Engineer: The target is galectin from Trichoplusia ni: MEGTRSEEPYSVQLNGNVSRAPPWPRPRSSNEKMFLIPKQLDVEDKIIISCRLRDDPSEFKIGLATGYDQPDYNNLACQFEMLLKEQDKYTVRIISNGQYNDQFGGPASEVYGGNKNTFFRMEFQIRNRNQMDIFVEESHITSINLMHSLESIRFLTVNGDIDRVVSLNFEFGPSS

The starting minibinder is: EEEVVEVEVSEDVPIVVVIKNGEVVPVEPQYRIRDGIVRIIITILIDENGNVKVEVKAYKRKR

Co-folded model of the target and the binder:
């Protein structure tokens, strides 16, 4: 722990236990988790999430939602959906005013190693004000249009057969 | 057991992390760019017992 000079980079590390759940916001289902993005998004920002999947997962979703005090599920800047059993596919979509706009997708095997992987890692990177890059396991899978303002995207949502979120990494500002 | 974890990046911008099984983890969007801070990295690690470790790094442009 340092920082006698205010102009120098610094870091702090804390360990703690979870408090009782705050009243805000309420998840849509018992499998839903949501996180407030800690700073307004801007160009070149990154959001990286790593999850442990449940055994024999059937489906899960990871998304970026607009909203103010709670996610607006009629307006998702991005929803990644994995359907592992009957459909064996993934979909990346935008939801605008309740309308689903599928942007990209493919066989689940393109983005998920199957039964030997218990973890799933995904990255959203703001490329510019009109475009977002999506990575799975460090591989770029697609770029999508940003149909919602960066200022309105305030939540990261996780739903489905995810056992727990293992890590969240938010990188604000350019790398160099 | 149940705690609110607060990490102070500066006197002006505390981070509040609330970790709960199946519940919202609100991280307050209170960071302000201060004195030429150009990059902020927040890493949140959650172990199998629900213990949270938070690291915040702030980078300032040296010119």
């Amino acid at each position: 722990m340092e920082g006698t000079r205010s102009e120098e980079p610094y870091s702090v590390q804390l360990n703690g236990n979870v408090s009782r759940a705050p009243p805000w916001p309420r998840p849509r289902s018992s499998n839903e988790k949501m996180f407030l993005i800690p700073k307004q998004l801007d160009v070149e920002d990154k959001i990286i999430i790593s999850c442990r999947l449940r055994d024999d997962p059937s489906e899960f979703k990871i998304g970026l939602a607009t909203g103010y005090d709670q996610p607006d599920y009629n307006n998702l800047a991005c929803q990644f959906e994995m359907l592992l059993k009957e459909q064996d596919k993934y979909t990346v979509r935008i939801i605008s005013n309740g309308q689903y706009n599928d942007q990209f997708g493919g066989p689940a095997s393109e983005v998920y190693g199957g039964n030997k992987n218990t973890f799933f890692r995904m990255e959203f990177q703001i490329r510019n004000r009109n475009q977002m890059d999506i990575f799975v396991e460090e591989s770029h899978i697609t770029s999508i249009n940003l149909m919602h303002s960066l200022e309105s995207i305030r939540f990261l949502t996780v739903n489905g057969d995810i056992d727990r979120v293992v890590s969240l990494n938010f990188e604000f500002g350019p790398s160099s | 057991e149940e705690e609110v974890v607060e990490v102070e990046v500066s006197e002006d911008v505390p981070i509040v992390v609330v970790i709960k099984n199946g519940e919202v983890v609100p991280v307050e969007p209170q960071y302000r760019i201060r004195d030429g801070i150009v990059r902020i990295i927040i890493t949140i690690l959650i172990d199998e017992n629900g213990n949270v470790k938070v690291e915040v790094k702030a980078y300032k442009r040296k010119r």

Analyst: Every structure and binding effect discussed here is predicted by computation, not measured.

Engineer: What comes of swapping the binder's Lys60 to Val, on strand 5, and Lys62 to Glu, in a loop?

Analyst: The design ranks about the same, so the start remains the running best. Val60 gives up the lysine's salt bridge to target Glu7, while position 62 has no lasting contact either way. That bridge appears dispensable, although the binder also moves somewhat.

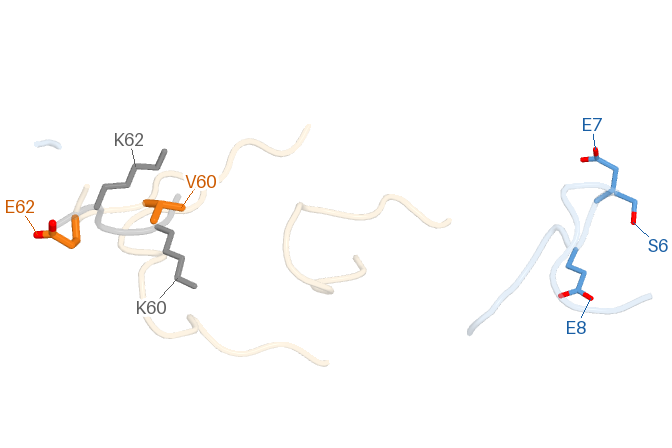
Lys60 to Val and Lys62 to Glu, with old side chains gray, new ones orange, and target Ser6, Glu7 and Glu8 blue. In every panel, a dashed line is a polar contact in that particular model; a bond that most other predictions lack is treated as absent in the text.

Engineer: What about Pro26 to Tyr on strand 3, with Ala58 to Lys on strand 5?

Analyst: Predicted binding is essentially unchanged, and neither swap is kept. Tyr26 retains the proline's contact with target Trp24 and adds target Leu36. Lys58 rests against target Tyr10, which alanine only grazes. The extra contacts bring no net benefit.

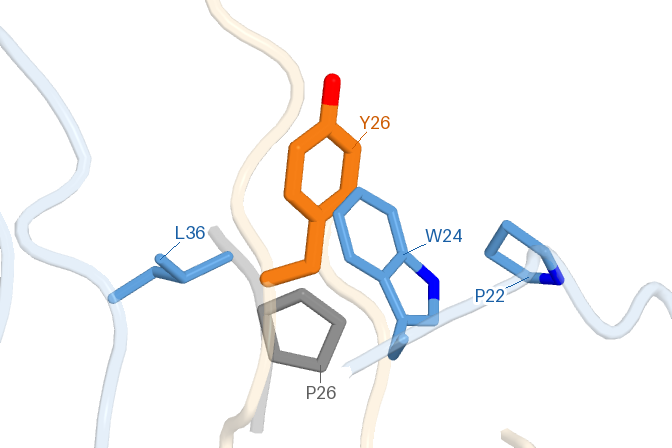
Pro26 to Tyr, with target Pro22, Trp24 and Leu36.

Engineer: And Pro26 to Tyr paired with Glu55 to Thr, on strand 5?

Analyst: That ranks better and becomes the running best. The binder docks differently, with Tyr26 against the target's Trp24, Pro25 and Met34, a nonpolar patch that plausibly suits a broad aromatic ring. Thr55 drops a faint contact with target Gln13. Since tyrosine brings no gain in the previous pairing, the credit goes to the combination.

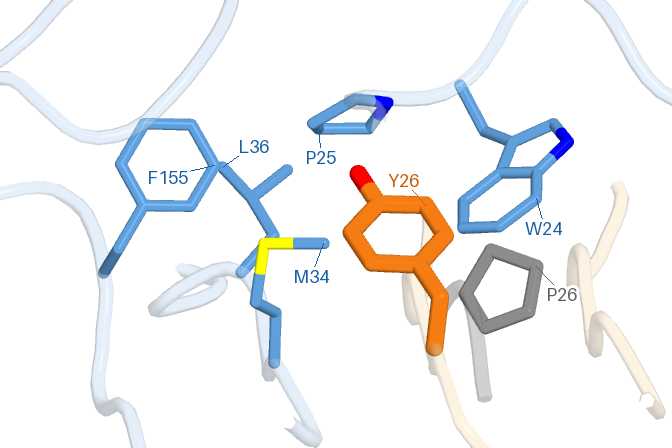
Pro26 to Tyr, with the old binder overlaid on the new pose, and target Trp24, Pro25, Met34, Leu36 and Phe155.

Engineer: From there, how do Ala58 to Lys and Tyr59 to Glu fare on strand 5?

Analyst: They are inferior by the score and are dropped. Both positions gain contacts: Lys58 forms a backbone hydrogen bond with target Glu7, and Glu59 meets target Ser6. But binder Val27 loses its backbone bond to target Met34, and strand 4 loses packing, which may outweigh those gains.

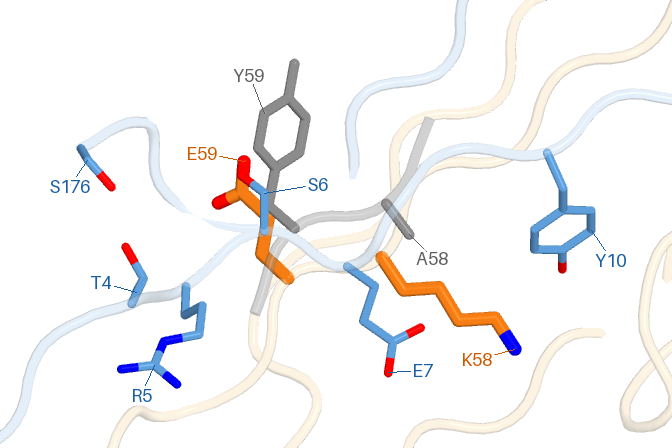
Ala58 to Lys and Tyr59 to Glu, with target residues including Ser6, Glu7 and Tyr10.

Engineer: This round has Arg39 to Lys on strand 4, plus Lys62 to Glu.

Analyst: Predicted binding is weaker, so the running best stands. Lys39 keeps the positive charge, yet trades the salt bridge with target Glu171 for a hydrogen bond to the backbone of target Pro174. Glu62 picks up the target's Gly3 and Arg5. Arginine's reach and forked tip may matter beyond its charge.

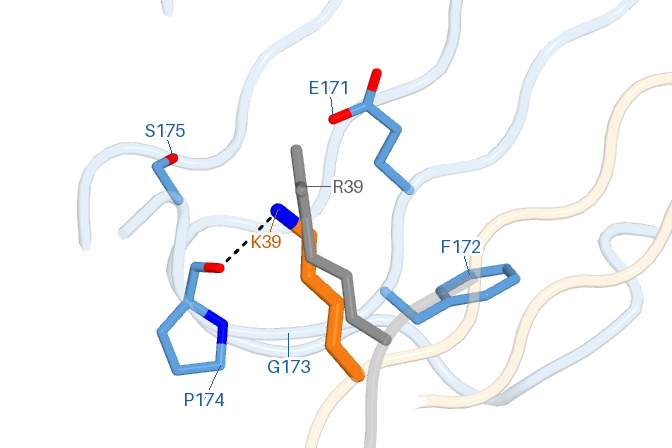
Arg39 to Lys, with target Glu171 through Ser175.

Engineer: What happens with Ile33 to Gln, in a loop, and Tyr59 to Glu?

Analyst: The pair ranks worse and is set aside. Gln33 loses a light touch on target Lys39, while Glu59 gains the target's Arg5, Ser6 and Ser176. Meanwhile, strand 4 sheds packing against target Phe35, Ser167 and Asn169. Contacts near the target's chain ends again seem a poor exchange.

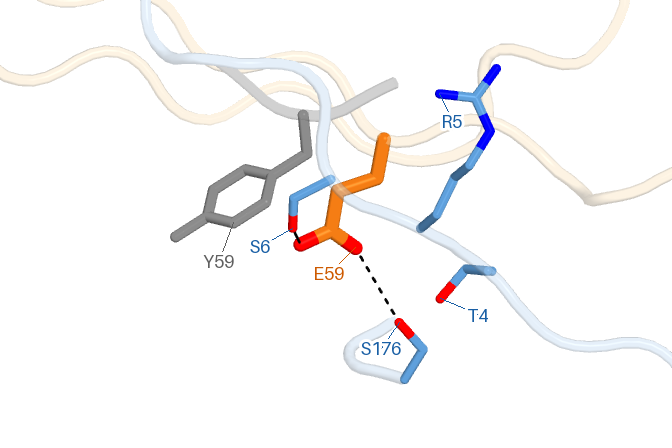
Tyr59 to Glu, with target Thr4, Arg5, Ser6 and Ser176.

Engineer: How about Val18 to Leu on strand 2 and Ile41 to Met on strand 4?

Analyst: By the score, this is inferior to the running best. Each position keeps its target partner, Trp24 for Leu18 and Glu171 for Met41, but the binder's Tyr26 and Val27 lose contacts with target Met34. Valine and isoleucine branch near the backbone and favor strands, so replacing them may disturb the fit.

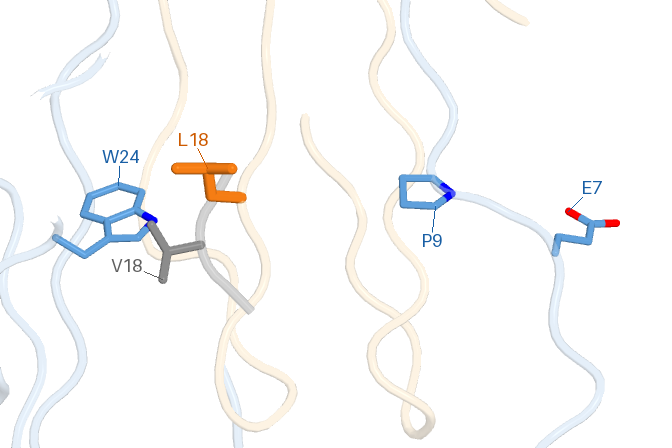
Val18 to Leu, with target Glu7, Pro9 and Trp24.

Engineer: And Glu28 to Asp on strand 3, with Ile42 to Met on strand 4?

Analyst: That ranks worse, and neither stays. Asp28 still meets target Leu36, and Met42 preserves the packing against target Pro38 and Phe170, along with the backbone bond to the latter. The binder moves somewhat, but the contacts don't explain the decline.

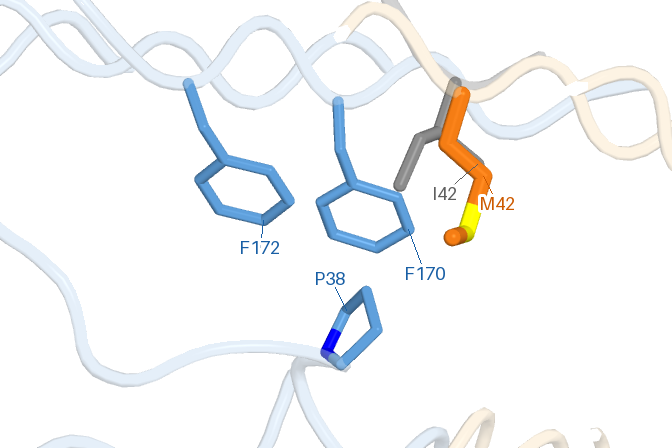
Ile42 to Met, with target Pro38, Phe170 and Phe172.

Engineer: What do Glu8 to Gln on strand 1 and Ile19 to Arg on strand 2 do?

Analyst: They weaken predicted binding and are discarded. Binder position 8 stays out of the interface. Ile19 skims target Glu8 and Tyr10, whereas Arg19 skims target Trp24, and binder Tyr26 loses the target's Trp24 and Pro25. A long, charged side chain may unsettle that nonpolar patch.

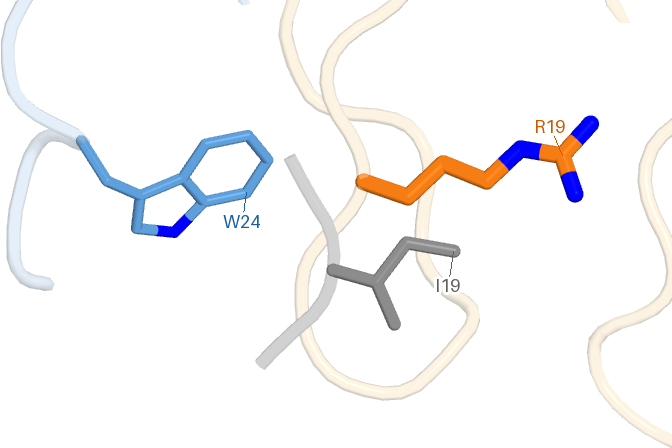
Ile19 to Arg, with the old binder overlaid on the new pose, and target Trp24.

Engineer: Suppose the swaps are Ile19 to Leu and Ile41 to Met.

Analyst: The design ranks far worse than the running best. Met41 still lies against target Glu171, but Leu19 loses the isoleucine's faint contacts and the binder sits in a different orientation. Strand preference could matter again, though the local contacts hardly explain so large a fall.

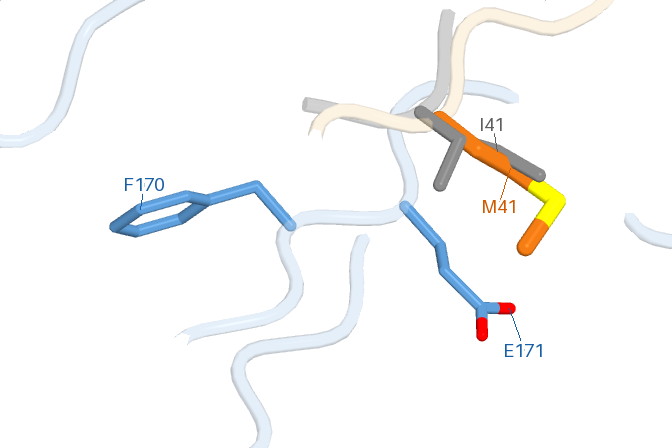
Ile41 to Met, with target Phe170 and Glu171.

Engineer: And Ile19 to Val, with Thr43 to Leu on strand 4?

Analyst: This pair is inferior by the score and isn't kept. Leu43 still touches target Asn169 but lacks the hydroxyl that lets threonine hydrogen-bond to it, a possible cost. Val19 has no lasting contact despite retaining the branching, so either swap could contribute.

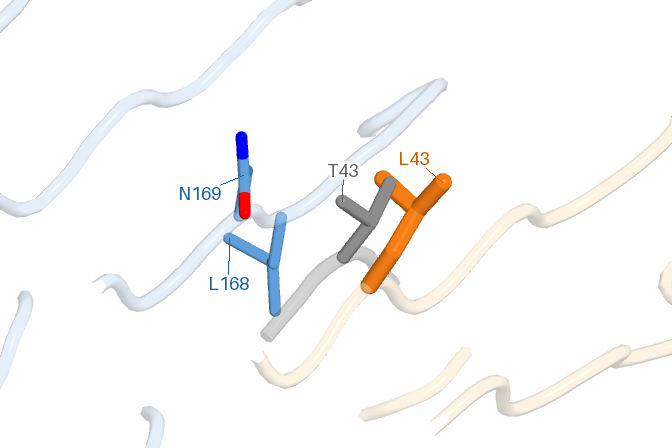
Thr43 to Leu, with target Leu168 and Asn169.

Engineer: What about Val5 to Ser on strand 1 and Glu28 to Ala?

Analyst: Predicted binding is stronger, and both join the running best. Binder position 5 has no lasting target contact before or after, while Ala28 keeps the contact with target Leu36. A methyl group plausibly suits that leucine better than charged Glu or Asp, though neither swap is tested alone. On strand 2, Ile15 gains a backbone bond and packing with target Asn15, and Val16 meets target Leu14.

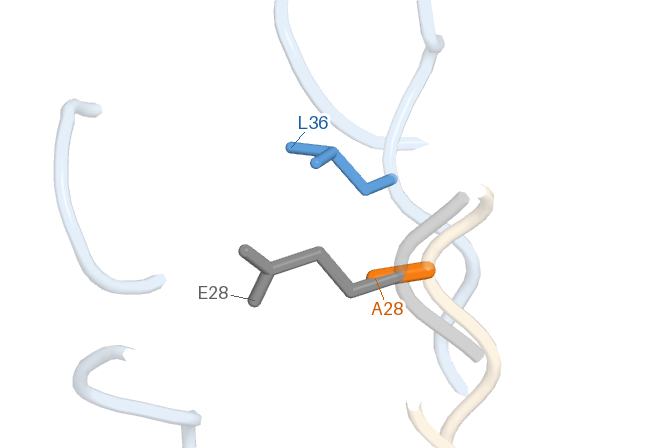
Glu28 to Ala, with target Leu36.

Engineer: On that design, how do Ile15 to Gln on strand 2 and Tyr31 to Lys in a loop fare?

Analyst: They rank far worse and are dropped. Gln15 loses the bond and packing with target Asn15 and merely brushes target Pro38 in a rearranged complex. Lys31 loses the tyrosine's slight contact with that proline. Even a backbone bond may depend on a side chain holding the strand in place.

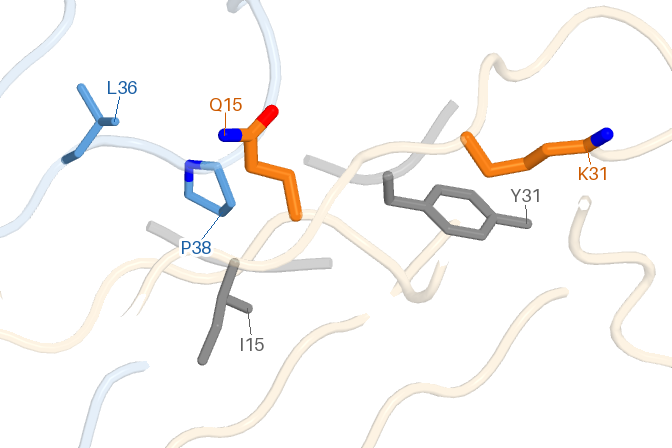
Ile15 to Gln and Tyr31 to Lys, with the old binder overlaid on the new pose, and target Leu36 and Pro38.

Engineer: What follows from Arg39 to Tyr and Ile41 to Tyr?

Analyst: Predicted binding is much weaker, so the running best holds. Tyr39 lies against target Gly173 and Pro174, giving up the salt bridge to target Glu171. Tyr41 still touches that glutamate but offers no positive charge. Strand 2 also loses packing with target Val12 and Gln13, so the cost may extend beyond the bridge.

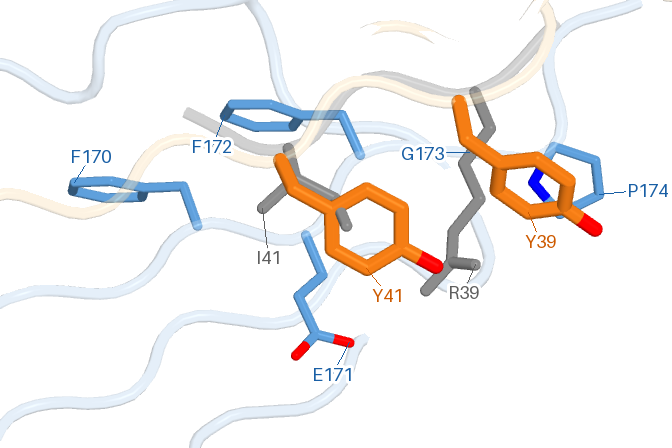
Arg39 to Tyr and Ile41 to Tyr, with target Phe170 through Pro174.

Engineer: And Asn21 to Gly, in a loop, with Arg39 to Val?

Analyst: That is far inferior by the score, and neither is retained. Short, uncharged Val39 cannot bridge to target Glu171 and only grazes target Phe172 and Pro174. Gly21 loses a faint contact with target Pro9 and may loosen its loop. Strand 2's contacts with target Leu14 and Asn15 also go.

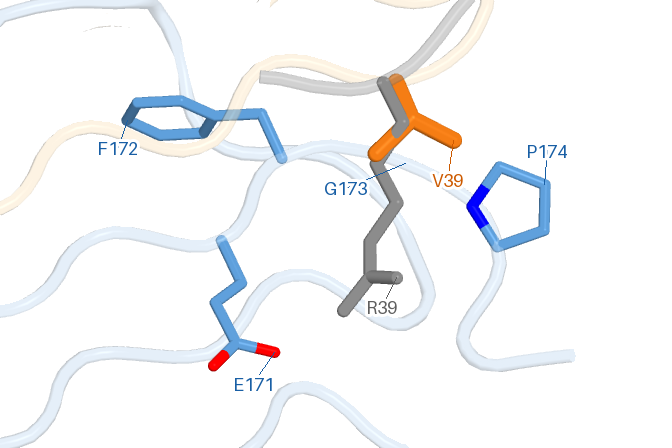
Arg39 to Val, with target Glu171 through Pro174.

Engineer: How about Lys20 to Asp on strand 2 and Tyr26 to Glu?

Analyst: The design ranks far worse and is discarded. In a changed docking arrangement, Asp20 loses the lysine's packing with target Pro9 and Tyr10. Glu26 keeps only target Leu36, abandoning the target's Trp24, Pro25, Met34 and Phe155. Both acids probably offer too little nonpolar surface.

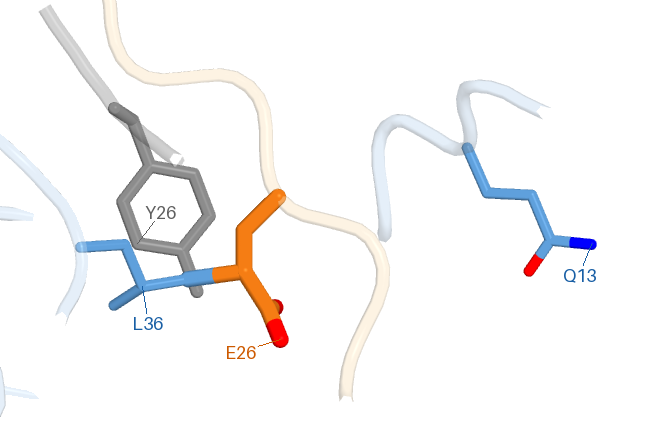
Tyr26 to Glu, with the old binder overlaid on the new pose, and target Gln13 and Leu36.

Engineer: Which design is best overall?

Analyst: The one carrying Val5 to Ser, Pro26 to Tyr, Glu28 to Ala and Glu55 to Thr. It ranks far better than the start, and its interface is predicted with confidence: EEEVSEVEVSEDVPIVVVIKNGEVVYVAPQYRIRDGIVRIIITILIDENGNVKVTVKAYKRKR

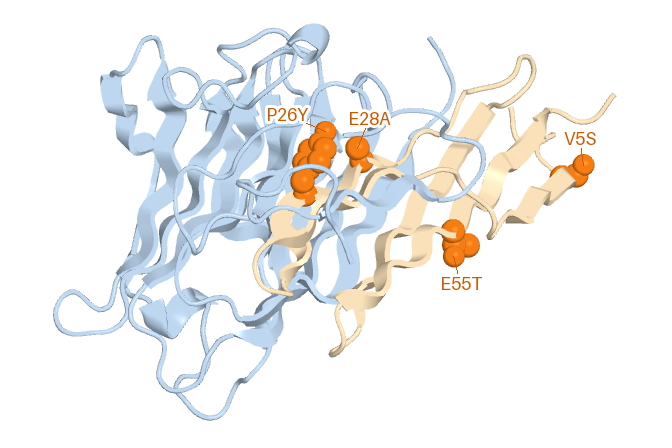
The final complex, with the target pale blue, the binder pale orange and side chains that differ from the start as orange spheres.

Engineer: What does this target want from a binder?

Analyst: The predictions favor backbone pairing along binder strands 2, 3 and 4. Ile15, Val17 and Ile19 pair with target Asn15, Gln13 and Ser11. Val25 and Val27 pair along target Met34 to Leu36, and Ile40, Ile42, Ile44 and Ile46 run along target Phe172 back to Val166. Branched, strand-forming side chains appear to suit these stretches, as they do binder positions 18 and 41.

The favored binder also has an aromatic ring at 26 for the patch around target Trp24, a small nonpolar residue at 28 beside target Leu36, arginine at 39 for target Glu171, threonine at 43 for target Asn169, and lysine's long chain at 20 against target Pro9 and Tyr10. Because the swaps come in pairs, these preferences are inferences. The predictions discourage putting charge on the nonpolar patch, replacing Arg39, and gaining contacts at the target's chain ends at the expense of those along its strands.